The starting design was a nanobody of 125 residues, modelled against the strands of a WYL domain-containing protein from Bacillota.

Target sequence: MRIISKPIEMIAWFPTKNQPRPLRFRIQQPDESYQVVQVHRVQEVRKERLAGIDSFVFRCESEIDNQLQLYELKYLIRECRWLLYKM

Starting nanobody: QVQLVESGGGSVQAGGSLRLSCAASGSISSIKMMGWFRQAPGKEREGVAALITEIDYTYYADSVKGRFTVSLDNAKNTVYLQMNSLKPEDTALYYCAAAEDIPNYWGDVSGYDYWGQGTQVTVSA

Co-folded model of the target and the binder:
Amino acid sequence: MRIISKPIEMIAWFPTKNQPRPLRFRIQQPDESYQVVQVHRVQEVRKERLAGIDSFVFRCESEIDNQLQLYELKYLIRECRWLLYKM
Amino acid sequence: QVQLVESGGGSVQAGGSLRLSCAASGSISSIKMMGWFRQAPGKEREGVAALITEIDYTYYADSVKGRFTVSLDNAKNTVYLQMNSLKPEDTALYYCAAAEDIPNYWGDVSGYDYWGQGTQVTVSA
């Protein structure tokens, strides 16, 4: 997977315990339209501290355009922001 | 303990509609996900639709997307599966399932803690 680190809008669930669960986000296409991506599977979650910045990284899987796509989402804990991290 | 009771199955012609119900009882406040699975003869049980109960967020198998709708009535503790434009391929034993934690994959049978006995749906050509 390649590092992208693109800011995205995310619908996520924050339970009272455990890390947040990413549910659905969208990717802007070159023609400025949006493709909605539902997170079908969260394979792995890790907490990262890089350069003093705490984040959760989610290894995810979705069917996009009838093809299985693996990708990583990153949640920047202090900033409350989501990135499409790797694809 | 959580008990799940399905109802609403039956026989219908292709193109028809059915609504399945799953009444939940017991310690249901701990349930975070509810879903519908189906098993045709000779096939593995597969996920059909599911929802996260607290926020009513839904998942669908591609084969039913646009035709089936899963919904929750919190007042009745009942999950519904509205099945429209039914096809012979939808013939199966349909199961309601519930989980105390969100599974890694919504359609993973092993992620669900409680199961109903199933209700038969038969779609004739």

Residues are numbered sequentially along each chain, without an antibody numbering scheme. All structures and outcomes here were computed, and none was confirmed by experiment.

The binder sat on the target mainly through two loops. In CDR2, Ile55 lay against target Trp13, while Tyr57 rested on target Leu23, Arg24 and Gln38 and hydrogen-bonded to Gln38 and the Leu23 backbone. Target Gln38 also met the binder's Thr58 backbone and Tyr59. In CDR3, Ile102 touched target Trp13 and Arg21, and the backbones of Pro103 and Asn104 hydrogen-bonded to that arginine. Asn104 also paired backbone to backbone with target Val42, and Tyr105 leaned on target Arg41. In the framework, Asp62 lay near the like charge of target Glu63.

The first step put lysine in place of Ile55, aspartate in place of Tyr57 and lysine in place of Asn104. Carrying these mutations, the binder was predicted to interact far more weakly than the starting design. No reliable pose emerged. Charges may have been poor replacements for the side chains covering target Trp13 and Leu23, but the three effects could not be separated.

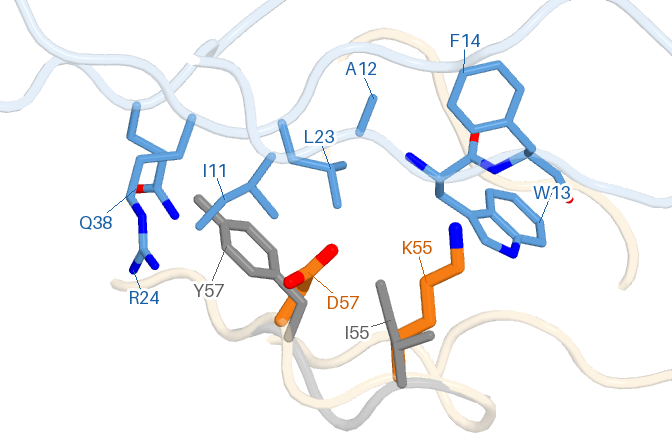
Aspartate in place of Tyr57 and lysine in place of Ile55, laid onto the earlier pose near target Trp13, Leu23, Arg24 and Gln38, with old side chains gray, new ones orange and target residues blue. In every panel, a dashed line is a polar contact in that particular model; the description keeps to bonds found in a majority of the models.

With tryptophan in place of Tyr57, predicted binding was about the same as for the starting design, which was retained. The indole lay against target Ile11, Leu23 and Arg24 but made none of the tyrosine's hydrogen bonds. Its broader surface may have compensated for their loss.

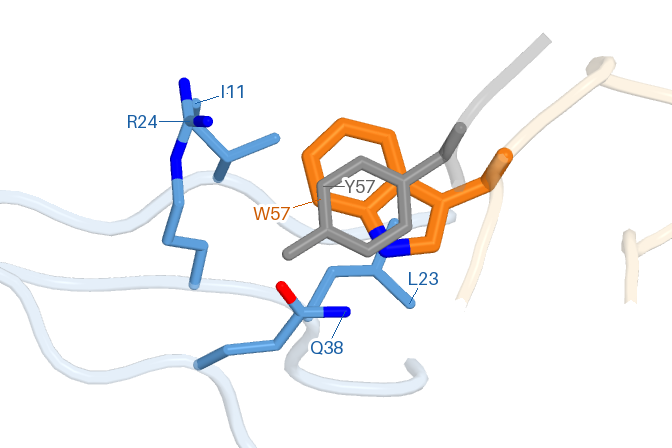
Tryptophan in place of Tyr57, with target Ile11, Leu23, Arg24 and Gln38.

The computed effect of phenylalanine in place of Trp106, in CDR3, was positive. The tryptophan had only grazed target His40, and the phenylalanine made no lasting contact, but binder Asp108 gained a salt bridge to target Arg41. The benefit was therefore probably indirect, with the smaller ring letting the loop settle differently. This variant became the best design so far.

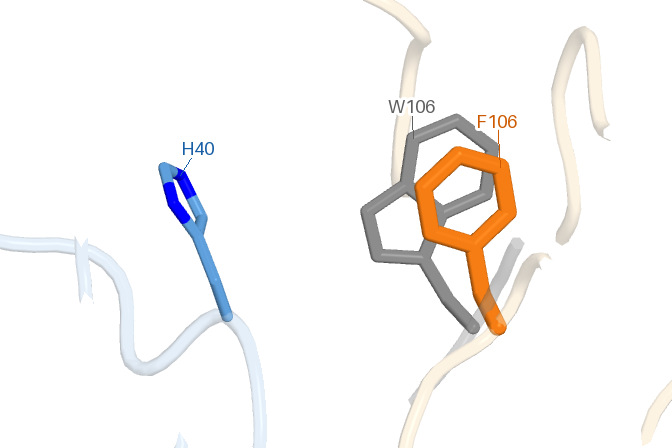
Phenylalanine in place of Trp106, with target His40.

Proline in place of Ile55 severely compromised predicted affinity and was not kept. The isoleucine had rested on target Trp13, whereas the variant could not be placed with confidence. Proline restricts the backbone and lacks an amide hydrogen, so it may have distorted CDR2 at this position.

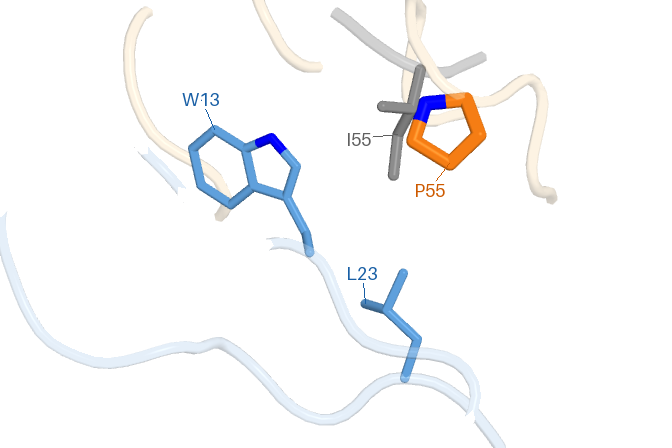
Proline in place of Ile55, with target Trp13 and Leu23.

In the variant with isoleucine in place of Glu54, in CDR2, modelled recognition of the target was poorer. Both side chains touched target Trp13. Elsewhere the binder gained contacts with target Arg21, Leu23 and Arg24, but its Ile55 left Trp13 and its Asp108 lost the bridge to Arg41. A more hydrophobic residue thus rearranged the interface without improving it, and the glutamate stayed.

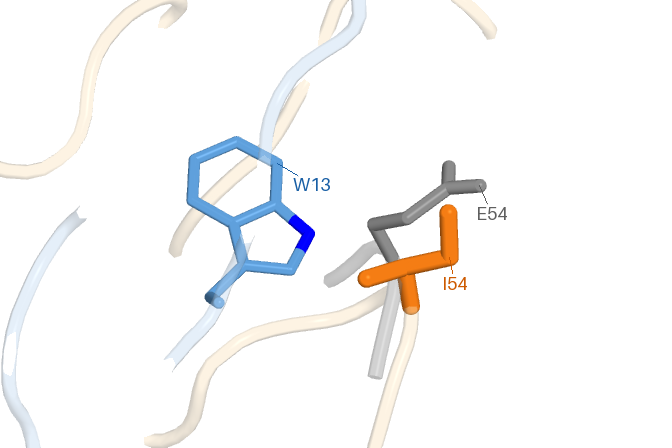
Isoleucine in place of Glu54, with target Trp13.

Carrying tyrosine in place of Asp108, the binder formed a far weaker predicted interaction than the best design so far. The aspartate had paired with target Arg41, and without it no dependable pose was found. The likely cost was the negative charge, which a neutral ring could not supply.

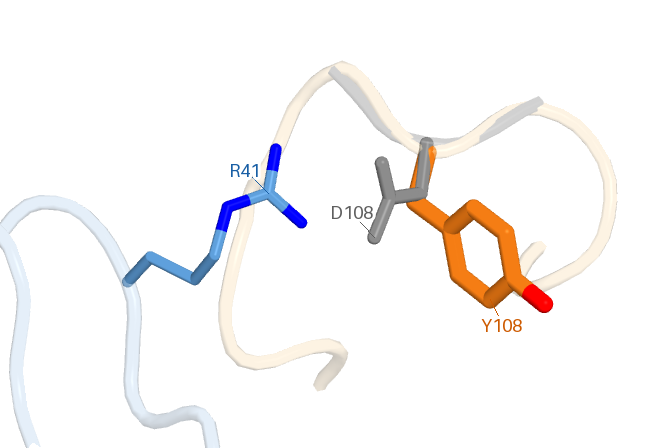
Tyrosine in place of Asp108, laid onto the earlier pose beside target Arg41.

The next step put proline in place of Tyr57, aspartate in place of Tyr59 and arginine in place of Asn104. Binding was predicted to be far weaker, and the binder's position was uncertain. The mutations removed the rings that had met target Leu23 and Gln38 and brought a positive charge toward target Arg21 and Arg41. Any of these could have been responsible.

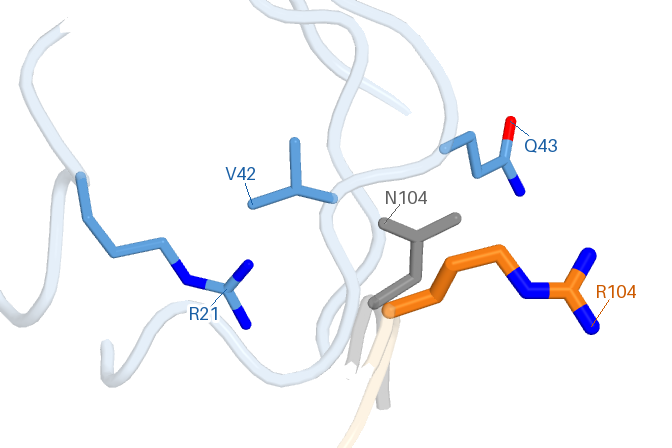
Arginine in place of Asn104, laid onto the earlier pose near target Arg21, Val42 and Gln43.

The effect of phenylalanine in place of Glu54 on computed binding was neutral, and it was not carried forward. The ring touched target Trp13, as the glutamate had. Binder Lys32, Ile52 and Tyr57 gained packing against target Trp13, Leu23 and Arg24, respectively. The binder's Ile55 contact and Asp108 salt bridge disappeared, just as with isoleucine at position 54, so those losses alone could not explain why isoleucine had fared worse.

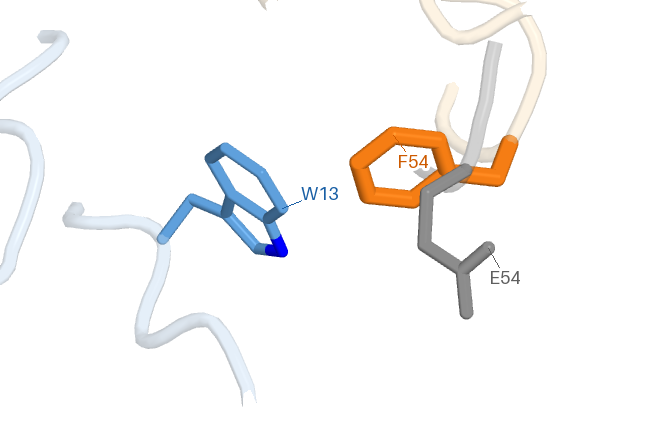
Phenylalanine in place of Glu54, with target Trp13.

Tryptophan in place of Tyr59 sharply reduced expected affinity. The tyrosine had lain against target Gln38, and the variant adopted no convincing pose. An aromatic ring was evidently not enough at this CDR2 position; the indole may have been too bulky or unsuitably shaped.

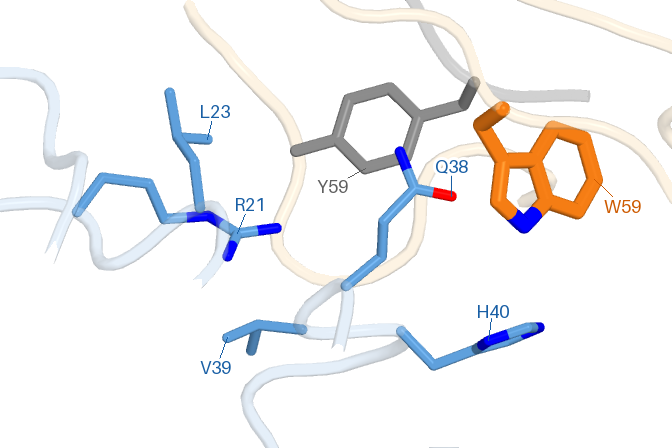
Tryptophan in place of Tyr59, with target Arg21, Leu23, Gln38, Val39 and His40.

In the variant with lysine in place of Tyr59, isoleucine in place of Tyr105 and serine in place of Asp108, predicted recognition was far poorer. The original residues had supplied packing against target Gln38 and Arg41 and the salt bridge to that arginine. No trustworthy pose remained, and no single mutation could be blamed. The best design so far still differed from the start only by Phe106.

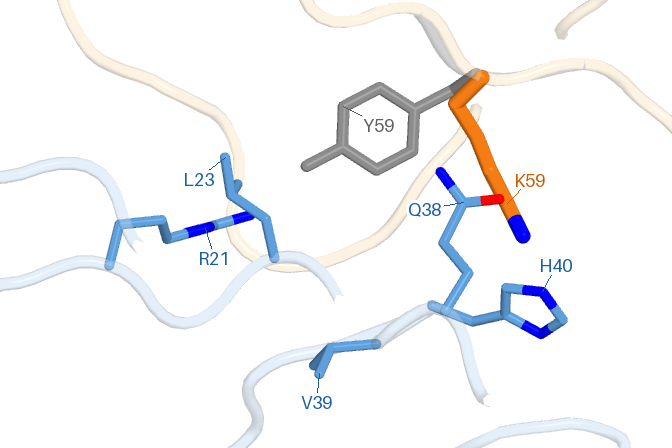
Lysine in place of Tyr59, laid onto the earlier pose near target Arg21, Leu23, Gln38 and His40.

Carrying glutamate in place of Asn104, the binder was predicted to interact more strongly than the best design so far. The backbone hydrogen bonds to target Arg21 and Val42 survived, as did the packing against Val42. The longer, charged side chain also reached target Gln43 and formed a salt bridge with Arg41. These additions plausibly explained the gain, and the mutation was kept.

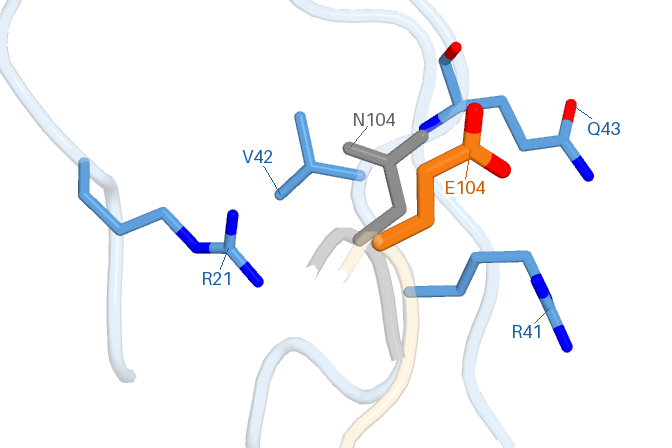
Glutamate in place of Asn104, with target Arg21, Arg41, Val42 and Gln43.

With asparagine in place of Thr58, modelled binding was far weaker. The threonine backbone had hydrogen-bonded to target Gln38, which the asparagine scarcely reached. Because the lost bond belonged to the main chain, the branched threonine side chain may have served to hold this part of CDR2 in an extended shape.

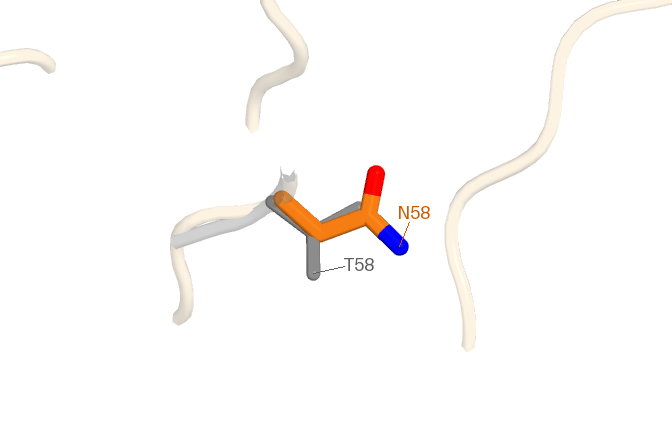
Asparagine in place of Thr58, with no target residue close enough to be drawn.

Tyrosine in place of Asp108 was then tried alongside Glu104, and its predicted effect on binding was strongly negative. This time the tyrosine lay against target Arg41 and hydrogen-bonded to it, but the aspartate's salt bridge was gone. Binder Glu104 gained packing against the same arginine while losing its backbone bond to target Arg21. Both tests suggested that position 108 was better served by a small, charged residue.

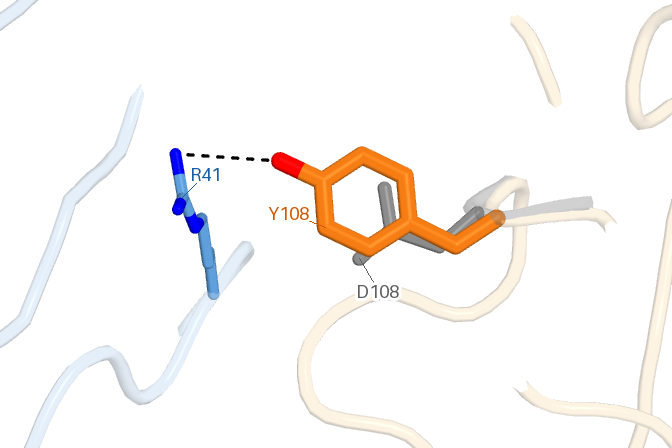
Tyrosine in place of Asp108, with target Arg41.

Methionine in place of Tyr57 compromised computed affinity. It touched target Leu23, Arg24 and Gln38 without the tyrosine's hydrogen bonds. Binder Ile52 shifted from target Trp13 to Leu23, Ile55 left Trp13, and Glu104 lost its salt bridge. New contacts, from binder Lys65 to target Glu63 and binder Asp101 to target Trp13, did not make up the difference. Since tryptophan had been tolerated without those hydrogen bonds, a rigid aromatic ring may have been what methionine lacked.

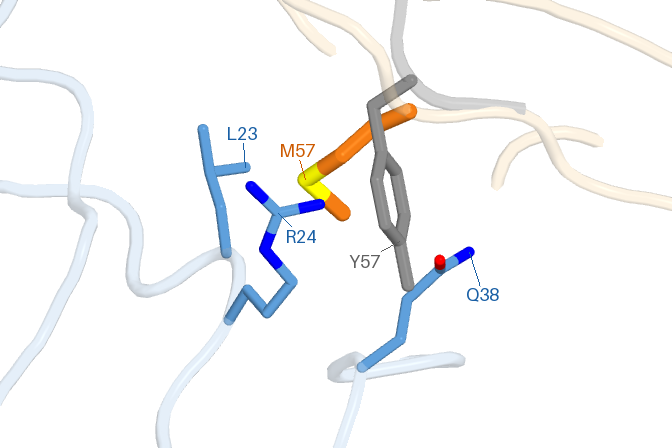
Methionine in place of Tyr57, with the old binder laid onto the new pose beside target Leu23, Arg24 and Gln38.

In the variant with glutamate in place of Lys32, in CDR1, predicted recognition was better. The lysine had made no consistent contact, whereas the glutamate settled against target Trp13. Reversing the charge may also have suited this arginine-bearing face of the target, although no new salt bridge appeared. Glu32 joined Glu104 and Phe106 in the best design so far.

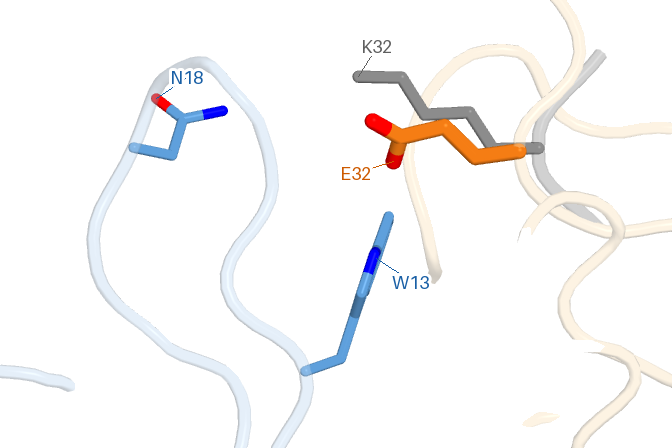
Glutamate in place of Lys32, with target Trp13 and Asn18.

The next step put proline in place of Glu54, asparagine in place of Glu104 and alanine in place of Tyr105. Carrying these, the binder formed a stronger predicted interaction, and all three were kept. Pro54 lay against target Trp13, to which the glutamate had by then been hydrogen-bonding. The restored Asn104 gave up the salt bridge to target Arg41 and the contact with Gln43 but retained the backbone bonds, and Ala105 still touched Arg41. Proline rings often pack well against tryptophan, but the gain could be credited only to the combination.

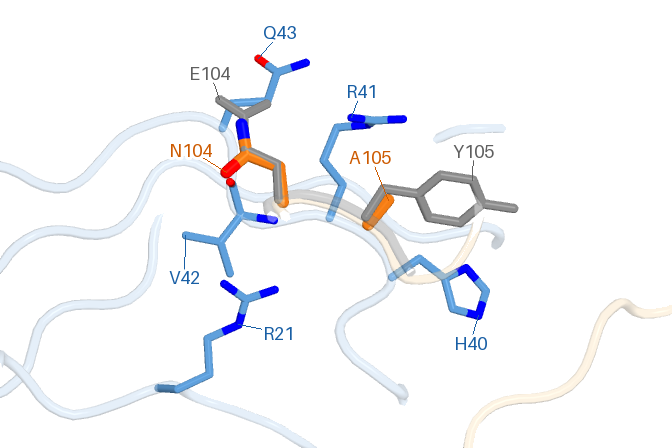
Asparagine in place of Glu104 and alanine in place of Tyr105, with target Arg21, His40, Arg41, Val42 and Gln43.

With aspartate in place of Ile102, binding was predicted to be far weaker than for the best design so far. The isoleucine had fitted against target Trp13 and Arg21, while the aspartate merely brushed the arginine. Despite the nearby positive charge, this site appeared to need nonpolar surface.

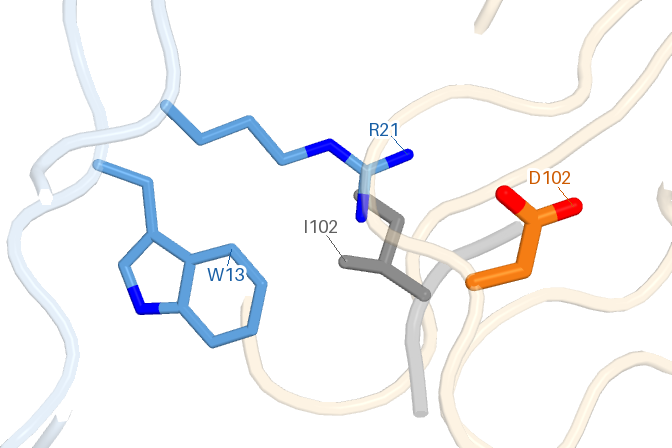
Aspartate in place of Ile102, with target Trp13 and Arg21.

Another step combined valine in place of Ile52, arginine in place of Tyr57 and tryptophan in place of Ile102. Its computed effect on binding was strongly negative, leaving no credible pose. Both isoleucines had touched target Trp13, and the tyrosine had engaged target Leu23, Arg24 and Gln38. Disturbed packing and repulsion from Arg24 were possible causes, but neither was isolated.

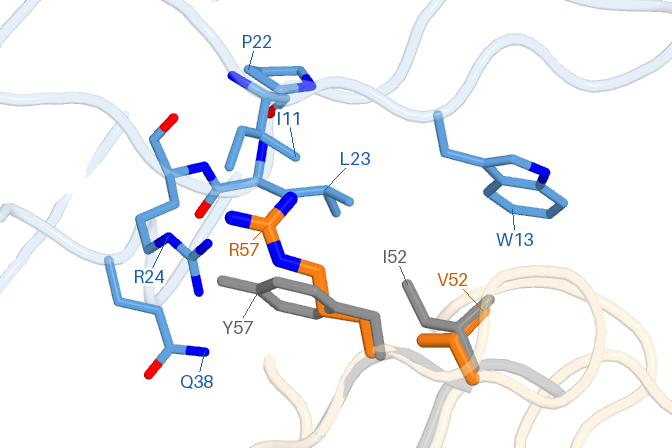
Arginine in place of Tyr57 and valine in place of Ile52, laid onto the earlier pose near target Trp13, Leu23, Arg24 and Gln38.

The best design overall carried glutamate in place of Lys32, proline in place of Glu54, alanine in place of Tyr105 and phenylalanine in place of Trp106. Its interface was modelled with confidence, and it was predicted to bind far better than the starting design.

Final nanobody: QVQLVESGGGSVQAGGSLRLSCAASGSISSIEMMGWFRQAPGKEREGVAALITPIDYTYYADSVKGRFTVSLDNAKNTVYLQMNSLKPEDTALYYCAAAEDIPNAFGDVSGYDYWGQGTQVTVSA

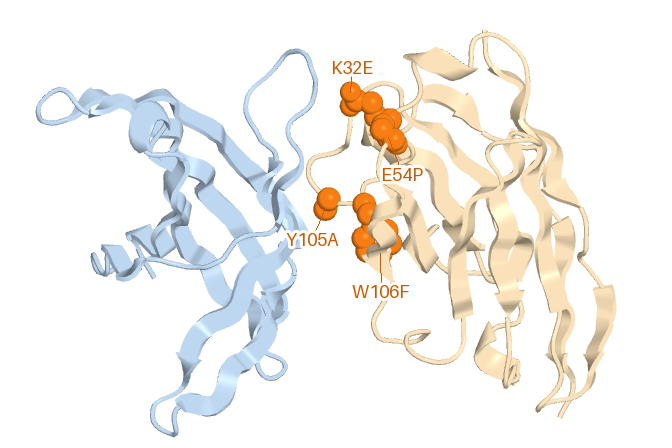
The whole final complex, with the target pale blue, the binder pale orange and the side chains that differ from the start as orange spheres.

Taken together, the predictions favored a binder that surrounded target Trp13 with largely nonpolar packing, supplied by Ile52, Pro54, Ile55 and Ile102 and joined by Glu32. Along target Leu23, Arg24 and Gln38, they favored an aromatic residue at binder position 57, threonine at 58 and tyrosine at 59. In CDR3, they favored backbone hydrogen bonds to target Arg21 and Val42, with asparagine or glutamate at 104, phenylalanine over tryptophan at 106, and aspartate at 108 to pair with target Arg41. Alanine sufficed at 105, at least in the combination tested.

The predictions argued against isoleucine at binder position 54, proline at 55, methionine at 57, asparagine at 58, tryptophan at 59 and tyrosine at 108. They also made the value of negative charge depend on its position: it was favored within reach of target Arg41, but was to be avoided at binder position 102, where a hydrophobic side chain covered target Trp13 and Arg21.